An arginine on a helix of the target, the UPF0102 protein SAMN02745178_01131 from Clostridia, stands out in this binding site: acidic side chains of the starting binder gather around it. Beside it, a largely hydrophobic surface runs from the same helix to a strand and the end of the chain.

The target sequence is: MTDVGRTGEAVAAKYYQQRGWLLLNHNYRTRLGELDLILYKENTLVFAEVKTRTGAMLDRPAAAVDARKQNRLILAAQQYLQHSPYRDAAIRFDVVEVTPAARGWQVHCIPGAFEC

The starting design, a 77-residue minibinder, is: QFRLSDRFRIVRSEREREPEDDDDYTYIVRAIVERRDGTIQRFRNPLVLDREDLEGDDLDILILLYLNLVIYLKLRR

Co-folded model of the target and the binder:
Amino acid sequence: MTDVGRTGEAVAAKYYQQRGWLLLNHNYRTRLGELDLILYKENTLVFAEVKTRTGAMLDRPAAAVDARKQNRLILAAQQYLQHSPYRDAAIRFDVVEVTPAARGWQVHCIPGAFEC
Amino acid sequence: QFRLSDRFRIVRSEREREPEDDDDYTYIVRAIVERRDGTIQRFRNPLVLDREDLEGDDLDILILLYLNLVIYLKLRR
């Protein structure tokens, strides 16, 4: 993971924590995929995919999560859920875009993105 | 019982591999789902895997895990 990517994930995690979400895990890895952030609040479990976009990356359209990436996220989430004490919570997948601002970073959260 | 079976159950599932020219294996996975109110719904979804994804795992198990969460996400709306 690059320093920029690590910074974006920390920024995204702080964004959620300031809004009352508990960070249960980060960079949860399986053979089939990786979950960037795993968050919990009020019987809702969120798997957040963090996209850090800088410089030339802003020339590309904000892409939907492609089918392979969505498959990997879903299967990794299922692996996590098998042994989680929160497995009965409501499930949501979020995309969090982190971009440069004049001072620091700008966060744009898309709740319930790419679920189907 | 699995979470998804409390809201619906998968009555039948099938898979068909699509022709593919890469290392990727694209399957069209289909499910017939009965909801708690008796409504029958059909789902048809792509599932893209590569050889590494299939290493050590049963394809049918991966399909069921995928379908259970995908269908949950579609029906919770």

Every structure and outcome here comes from computation, and none from measurement. All substitutions are in the binder, and each mutant is built on and compared with the baseline, the best design so far.

The first mutant combines p.Leu69Trp and p.Lys74Tyr in helix 2. Leu69 rests against target Ile74, Gln78 and Phe93, and Lys74 against target Cys116. When modelled, the pair appears to impair binding severely. No reliable complex emerges. Tryptophan may be too bulky for the leucine's space, although the tyrosine could also be responsible.

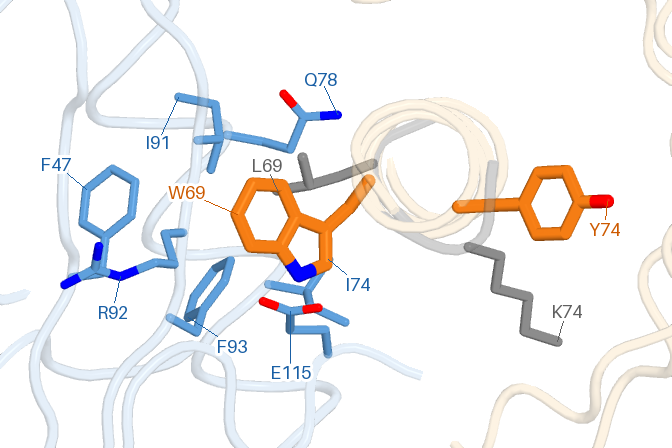
p.Leu69Trp and p.Lys74Tyr are overlaid on the baseline pose near target Ile74, Gln78 and Phe93, with old side chains gray, new ones orange and target residues blue. Here and below, any dashes link polar atoms that lie close in one sampled model; the text goes by what most predictions agree on, which may be fewer bonds.

Next come p.Asp53Asn and p.Leu69Ile. Asp53, in helix 1, forms salt bridges with target Arg68 and Arg72, touches Leu32 and makes a backbone hydrogen bond to Arg31; Leu69 covers the patch around target Ile74. For predicted binding, the combination is very harmful. The binder cannot be placed with confidence, so the cause is unclear. Both changes look conservative, yet one removes a charge and the other moves a branch closer to the helical backbone.

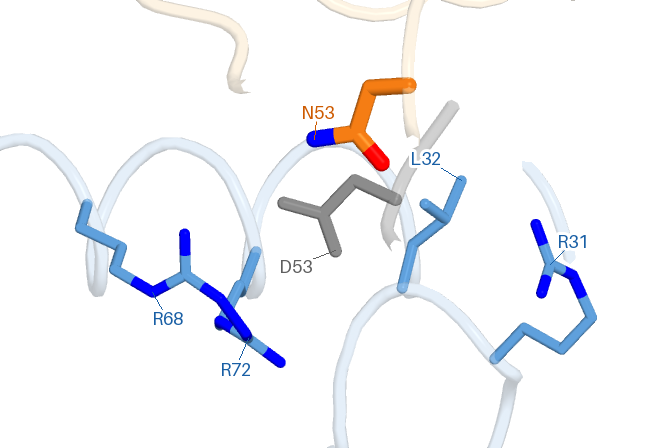
p.Asp53Asn is overlaid on the baseline pose among target Arg31, Leu32, Arg68 and Arg72.

In helix 2, p.Val70Gln and p.Lys74Arg replace residues that touch target Ile74 and Cys116, respectively. Modelled with the target, this mutant is seemingly a much weaker binder. Its position is uncertain, but a polar amide is plausibly a poor substitute for valine against an isoleucine.

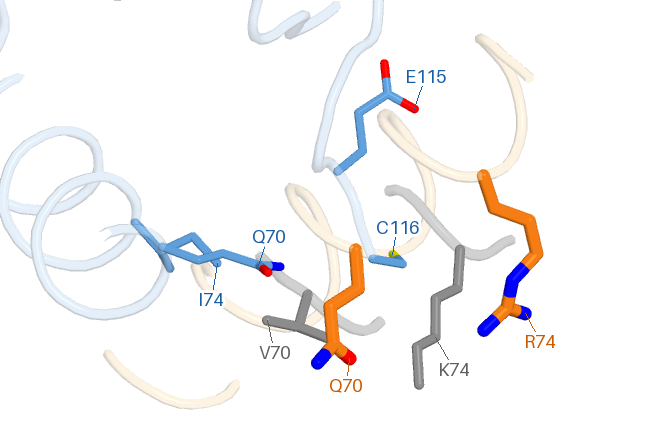
p.Val70Gln and p.Lys74Arg are superimposed on the baseline pose beside target Ile74 and Cys116.

Another mutant carries p.Phe2Ser, p.Glu52Tyr and p.Asp53Glu. Phe2, in a loop, grazes target Gln78, Glu52 makes a backbone hydrogen bond to target Arg31, and Asp53 pairs with target Arg68 and Arg72. In the model, the set appears to impair binding greatly. No dependable contacts remain to inspect. Keeping a negative charge at position 53 is evidently not enough to preserve the interface here.

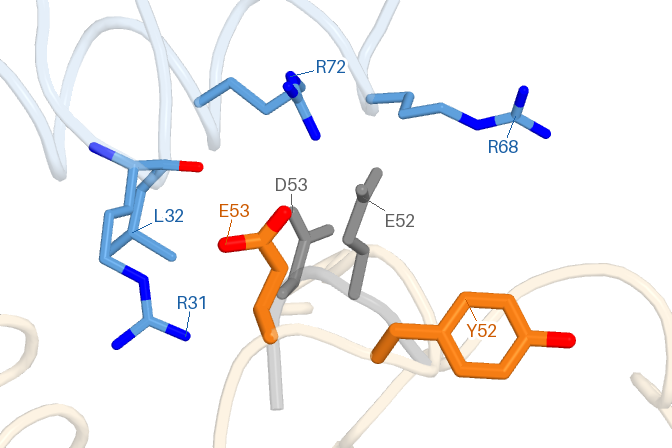
p.Asp53Glu and p.Glu52Tyr are shown with target Arg31, Leu32, Arg68 and Arg72.

Consider p.Arg3Phe with p.Glu55Ser. The loop residue Arg3 hydrogen-bonds to the backbone of target Arg87 and Ala89 and leans on Ile91, while Glu55, in helix 1, makes a backbone hydrogen bond to target Arg31. The predicted effect on binding is strongly harmful, and the complex is poorly defined. A phenyl ring cannot donate arginine's hydrogen bonds, which may account for part of the loss.

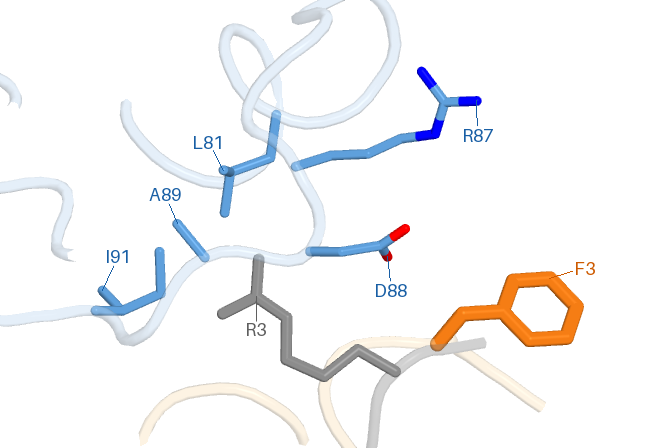
p.Arg3Phe is overlaid on the baseline pose near target Arg87, Ala89 and Ile91.

The substitutions p.Asp50Asn and p.Arg77Ile both fall in loops. Asp50 forms a salt bridge with target Arg68, and Arg77 hydrogen-bonds to the backbone of target Gly112. The modelled mutant seems a far weaker binder, without a convincing placement. Asparagine lacks the charge and isoleucine the side-chain donors, and either loss could matter.

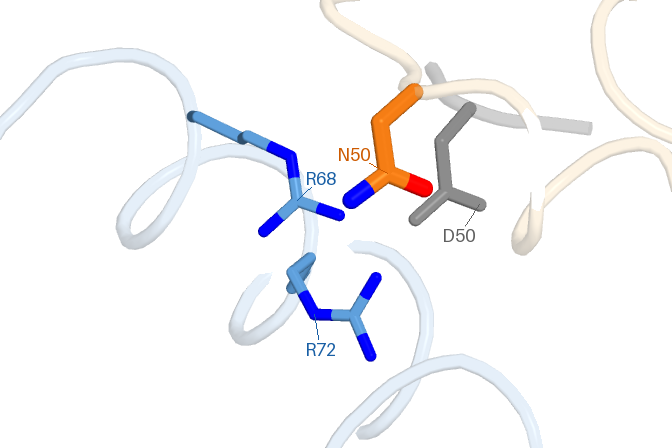
p.Asp50Asn is shown beside target Arg68 and Arg72.

With p.Asp24His and p.Asp50Met, the changes affect loop aspartates that each form a salt bridge with target Arg68. Modelling suggests that they impair binding sharply. No trustworthy arrangement is found; perhaps these replacements give up charge pairing without supplying useful packing.

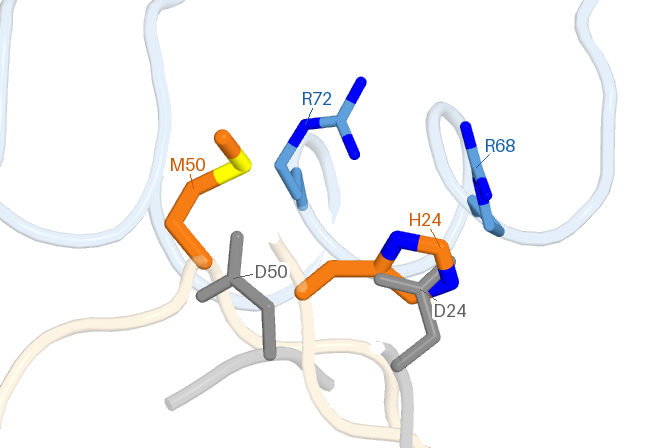
p.Asp50Met and p.Asp24His appear with target Arg68 and Arg72.

The pair p.Arg3Gln and p.Asp57Asn exchanges charges for amides. Arg3 reaches the target backbone at Arg87 and Ala89, and the loop residue Asp57 forms a salt bridge with target Arg31. For computed binding, the exchange is highly detrimental, leaving the docking unresolved. Both mutants lacking Arg3 fare badly, which hints at a role in the starting interface, but neither changes it alone.

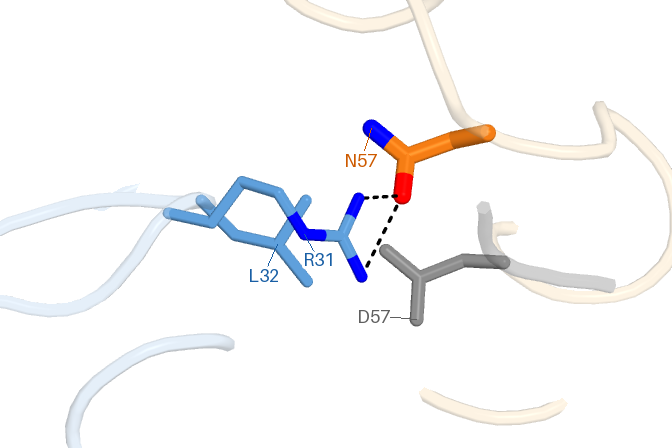
p.Asp57Asn is shown near target Arg31 and Leu32.

Along helix 2 and just beyond it lie p.Leu62Glu, p.Tyr66Ile and p.Arg76Asp. Leu62 brushes target Leu32 and Leu75, Tyr66 lies against target Asn71 and Ile74, and Arg76 forms a salt bridge with target Glu115. This mutant is seemingly a much weaker binder when modelled, and its contacts cannot be read reliably. A carboxylate near leucines, a missing aromatic ring and a reversed charge are all possible causes.

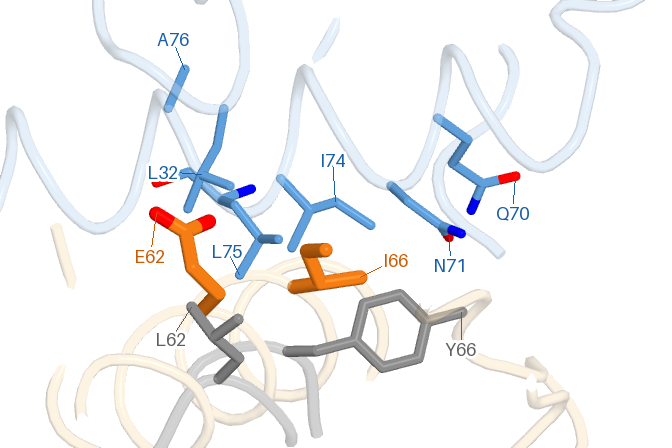
p.Tyr66Ile and p.Leu62Glu are laid onto the baseline pose near target Leu32, Asn71, Ile74 and Leu75.

The following mutant joins p.Phe2Val, p.Leu47Gln and p.Leu65Phe. Phe2 has only a glancing contact with target Gln78, whereas Leu65, in helix 2, presses against it and makes a backbone hydrogen bond to it. Leu47, in strand 3, touches target Asn71. The modelled changes appear to impair binding heavily. With no settled complex, crowding at position 65 cannot be distinguished from lost packing at the other positions.

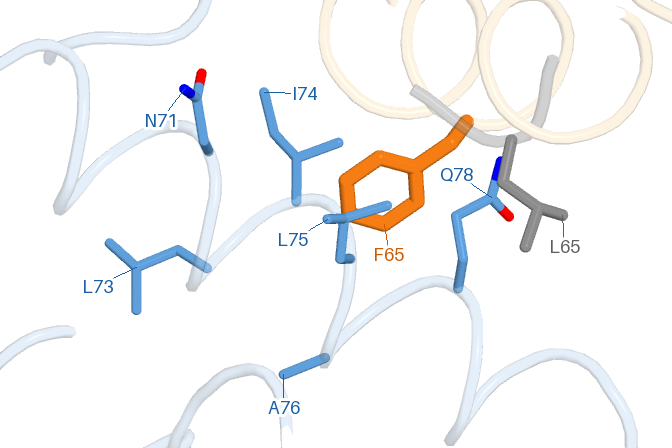
p.Leu65Phe is overlaid on the baseline pose beside target Ile74, Leu75 and Gln78.

Now take p.Asp50Phe, p.Glu52Trp and p.Tyr72Met. Asp50 pairs with target Arg68, Glu52 has its backbone hydrogen bond to target Arg31, and Tyr72, in helix 2, both touches target Ile91 and hydrogen-bonds to its backbone. For predicted binding, these are very damaging, and no clear binding mode results. Removing acids near the target's arginines may contribute, as may losing the tyrosine hydroxyl.

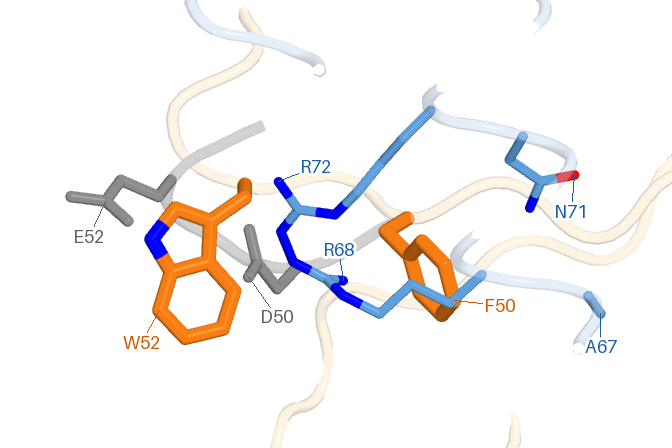
p.Asp50Phe and p.Glu52Trp are superimposed on the baseline pose near target Arg68, Asn71 and Arg72.

The substitutions p.Asp24Tyr and p.Asp53Leu replace aspartates that form salt bridges with target Arg68; Asp53 also contacts target Arg72, Arg31 and Leu32. Modelled in the complex, this mutant is seemingly a stronger binder. Tyr24 lies against target Arg68, Leu53 keeps only the contact with target Leu32, and binder Leu4 now meets target Ile91. Packing may repay the lost salt bridges: an aromatic ring can lie along an arginine, and leucine suits a leucine neighbour. Neither substitution is tested alone, and both enter the baseline.

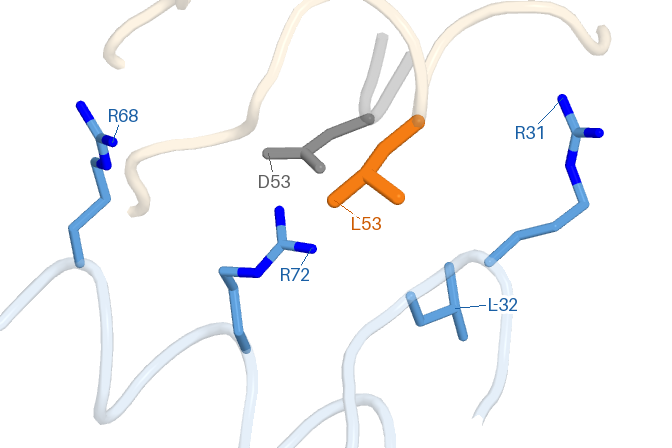
p.Asp53Leu is shown among target Arg31, Leu32, Arg68 and Arg72.

On this baseline, p.Leu53Phe and p.Tyr72Phe alter the leucine touching target Leu32 and the tyrosine bonded to the backbone of target Ile91. In the model they appear to impair binding drastically, and the binder has no assured position. The ring may fit poorly at position 53, or position 72 may need its hydroxyl.

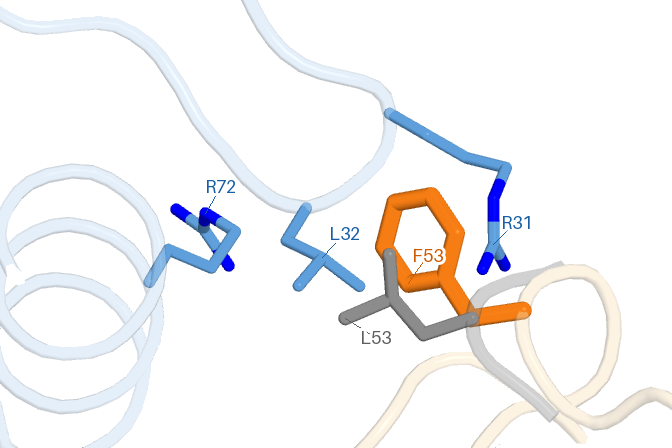
p.Leu53Phe appears beside target Arg31, Leu32 and Arg72.

Around the end of helix 2 are p.Leu73Val and p.Arg76His. In the baseline, Leu73 touches target Phe93, while Arg76 lies against target Glu115, forms a salt bridge with it and hydrogen-bonds to the backbone of Ile91. For predicted binding, the pair is greatly beneficial, and both are carried forward. Val73 meets target Ile91 and Cys116, and His76 rests on target Asp88.

The effects spread. Binder Phe2 gains a backbone hydrogen bond to target Gln78, binder Arg7 gains a salt bridge with target Asp88, and binder Leu4 trades target Ile91 for Leu81. Binder Leu65 loses its hydrogen bond to target Gln78, and binder Leu69 leaves target Phe93. The smaller side chains probably let the binder settle differently, though their shares cannot be separated.

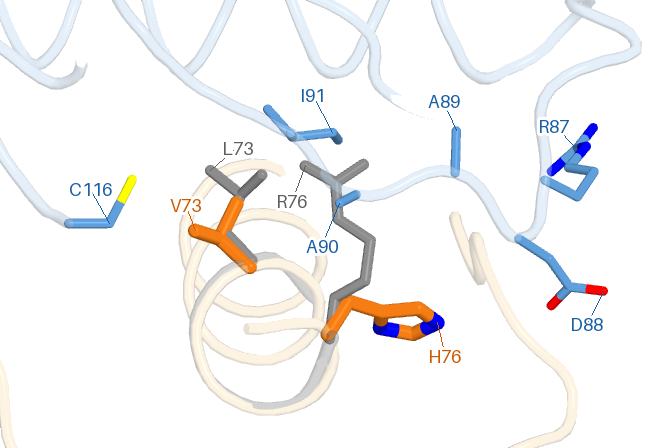
p.Arg76His and p.Leu73Val are shown near target Asp88, Ile91 and Cys116, with the previous binder laid onto the new pose.

The next mutant carries p.Gly56Asn, p.Asp57Phe and p.Lys74Arg. Gly56, in helix 1, skims target Arg31, Asp57 forms a salt bridge with it, and Lys74 now hydrogen-bonds to the backbone of target Cys116. The modelled mutant seems a stronger binder and becomes the baseline. Phe57 lies against target Arg31 and Leu32, while Asn56 and Arg74 keep their predecessors' contacts. Binder Leu69 gains target Ala77, and binder Leu62 loses target Leu32. The new aromatic packing is a plausible but unisolated cause; the earlier asparagine at position 57 gives up the same charge without offering a ring. That Arg74 is accommodated here also casts suspicion on its earlier partner, p.Val70Gln.

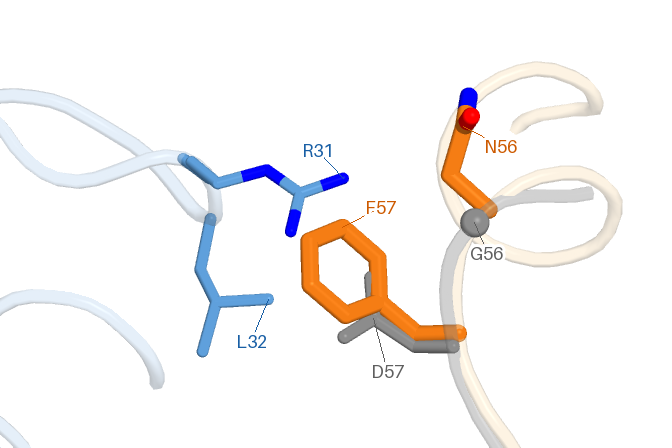
p.Asp57Phe and p.Gly56Asn are shown with target Arg31 and Leu32.

In the pair p.Asp6Pro and p.Leu65Arg, the loop residue Asp6 has no persistent target contact, and Leu65 sits against target Gln78. When modelled, the pair appears to impair binding severely, yielding no credible complex. Proline could distort the loop, or arginine could bring unwelcome length and charge to a packed surface.

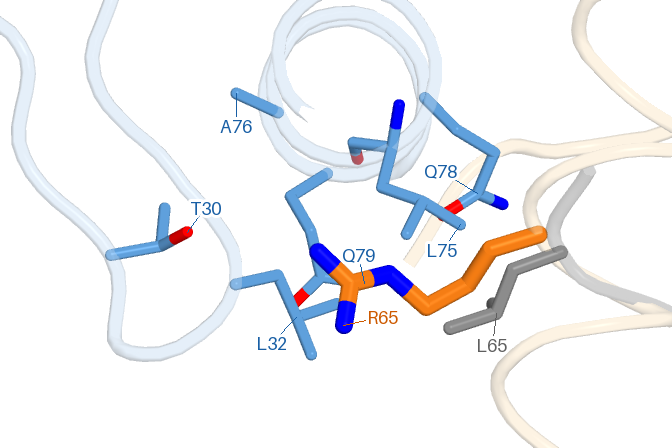
p.Leu65Arg is overlaid on the baseline pose near target Thr30, Leu32, Leu75 and Gln78.

Combining p.Leu47Met with p.Leu65Arg changes the leucines touching target Asn71 and Gln78, respectively. For predicted binding, this is very harmful, and the placement is again uncertain. The shared p.Leu65Arg is the simplest explanation for both results, although it is never tested alone.

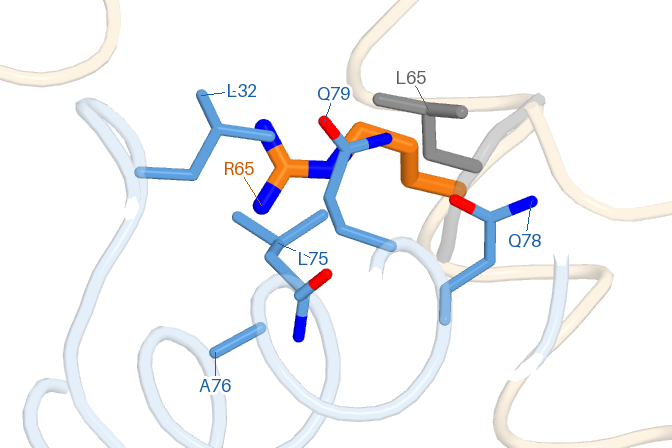
p.Leu65Arg is laid onto the baseline pose beside target Leu75, Gln78 and Gln79.

The best design overall carries p.Asp24Tyr, p.Asp53Leu, p.Gly56Asn, p.Asp57Phe, p.Leu73Val, p.Lys74Arg and p.Arg76His. It is predicted to be a far better binder than the start, with a confidently modelled interface.

Its sequence is: QFRLSDRFRIVRSEREREPEDDDYYTYIVRAIVERRDGTIQRFRNPLVLDRELLENFDLDILILLYLNLVIYVRLHR

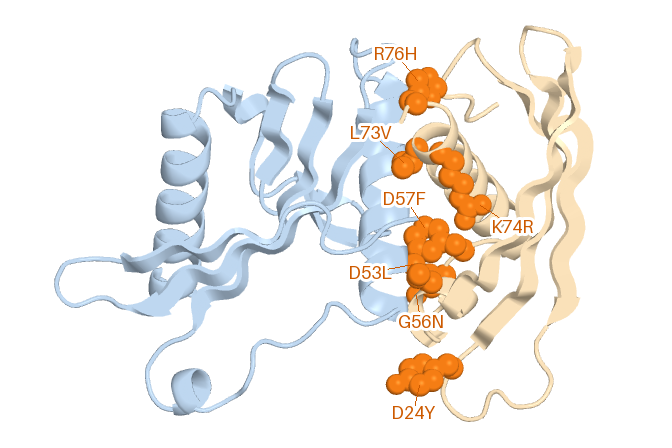
The whole final complex is shown with the target pale blue, the binder pale orange and side chains that differ from the start as orange spheres.

Against this target, the predictions favor a hydrophobic face on helix 2. Binder Leu65, Tyr66 and Leu69 cover target Ile74, Ala77 and Gln78, while Val70, Tyr72 and Val73 cover target Ile91 and Cys116. Binder Tyr72 and Arg74 add hydrogen bonds to the target backbone at Ala89 and Cys116, respectively. The largest gain comes with the more compact pair Val73 and His76, accompanied by binder Phe2, Leu4 and Arg7 engaging target Gln78, Leu81 and Asp88.

Around the target's arginines, the predictions favor a mixture of packing and charge. Binder Tyr24, Leu53 and Phe57 lay aromatic or aliphatic surfaces against target Arg68, Arg72, Arg31 and Leu32. The retained acids Asp50 and Glu52 pair with target Arg72, and binder Leu47 and Val48 hold strand 3 against target Asn71. The changes to avoid, with the caution that each is seen only alongside others, are arginine or phenylalanine at binder position 65, replacements for Leu69, glutamine at 70, phenylalanine at 53, loss of the acids at 50 and 52, and loss of the hydroxyl at 72.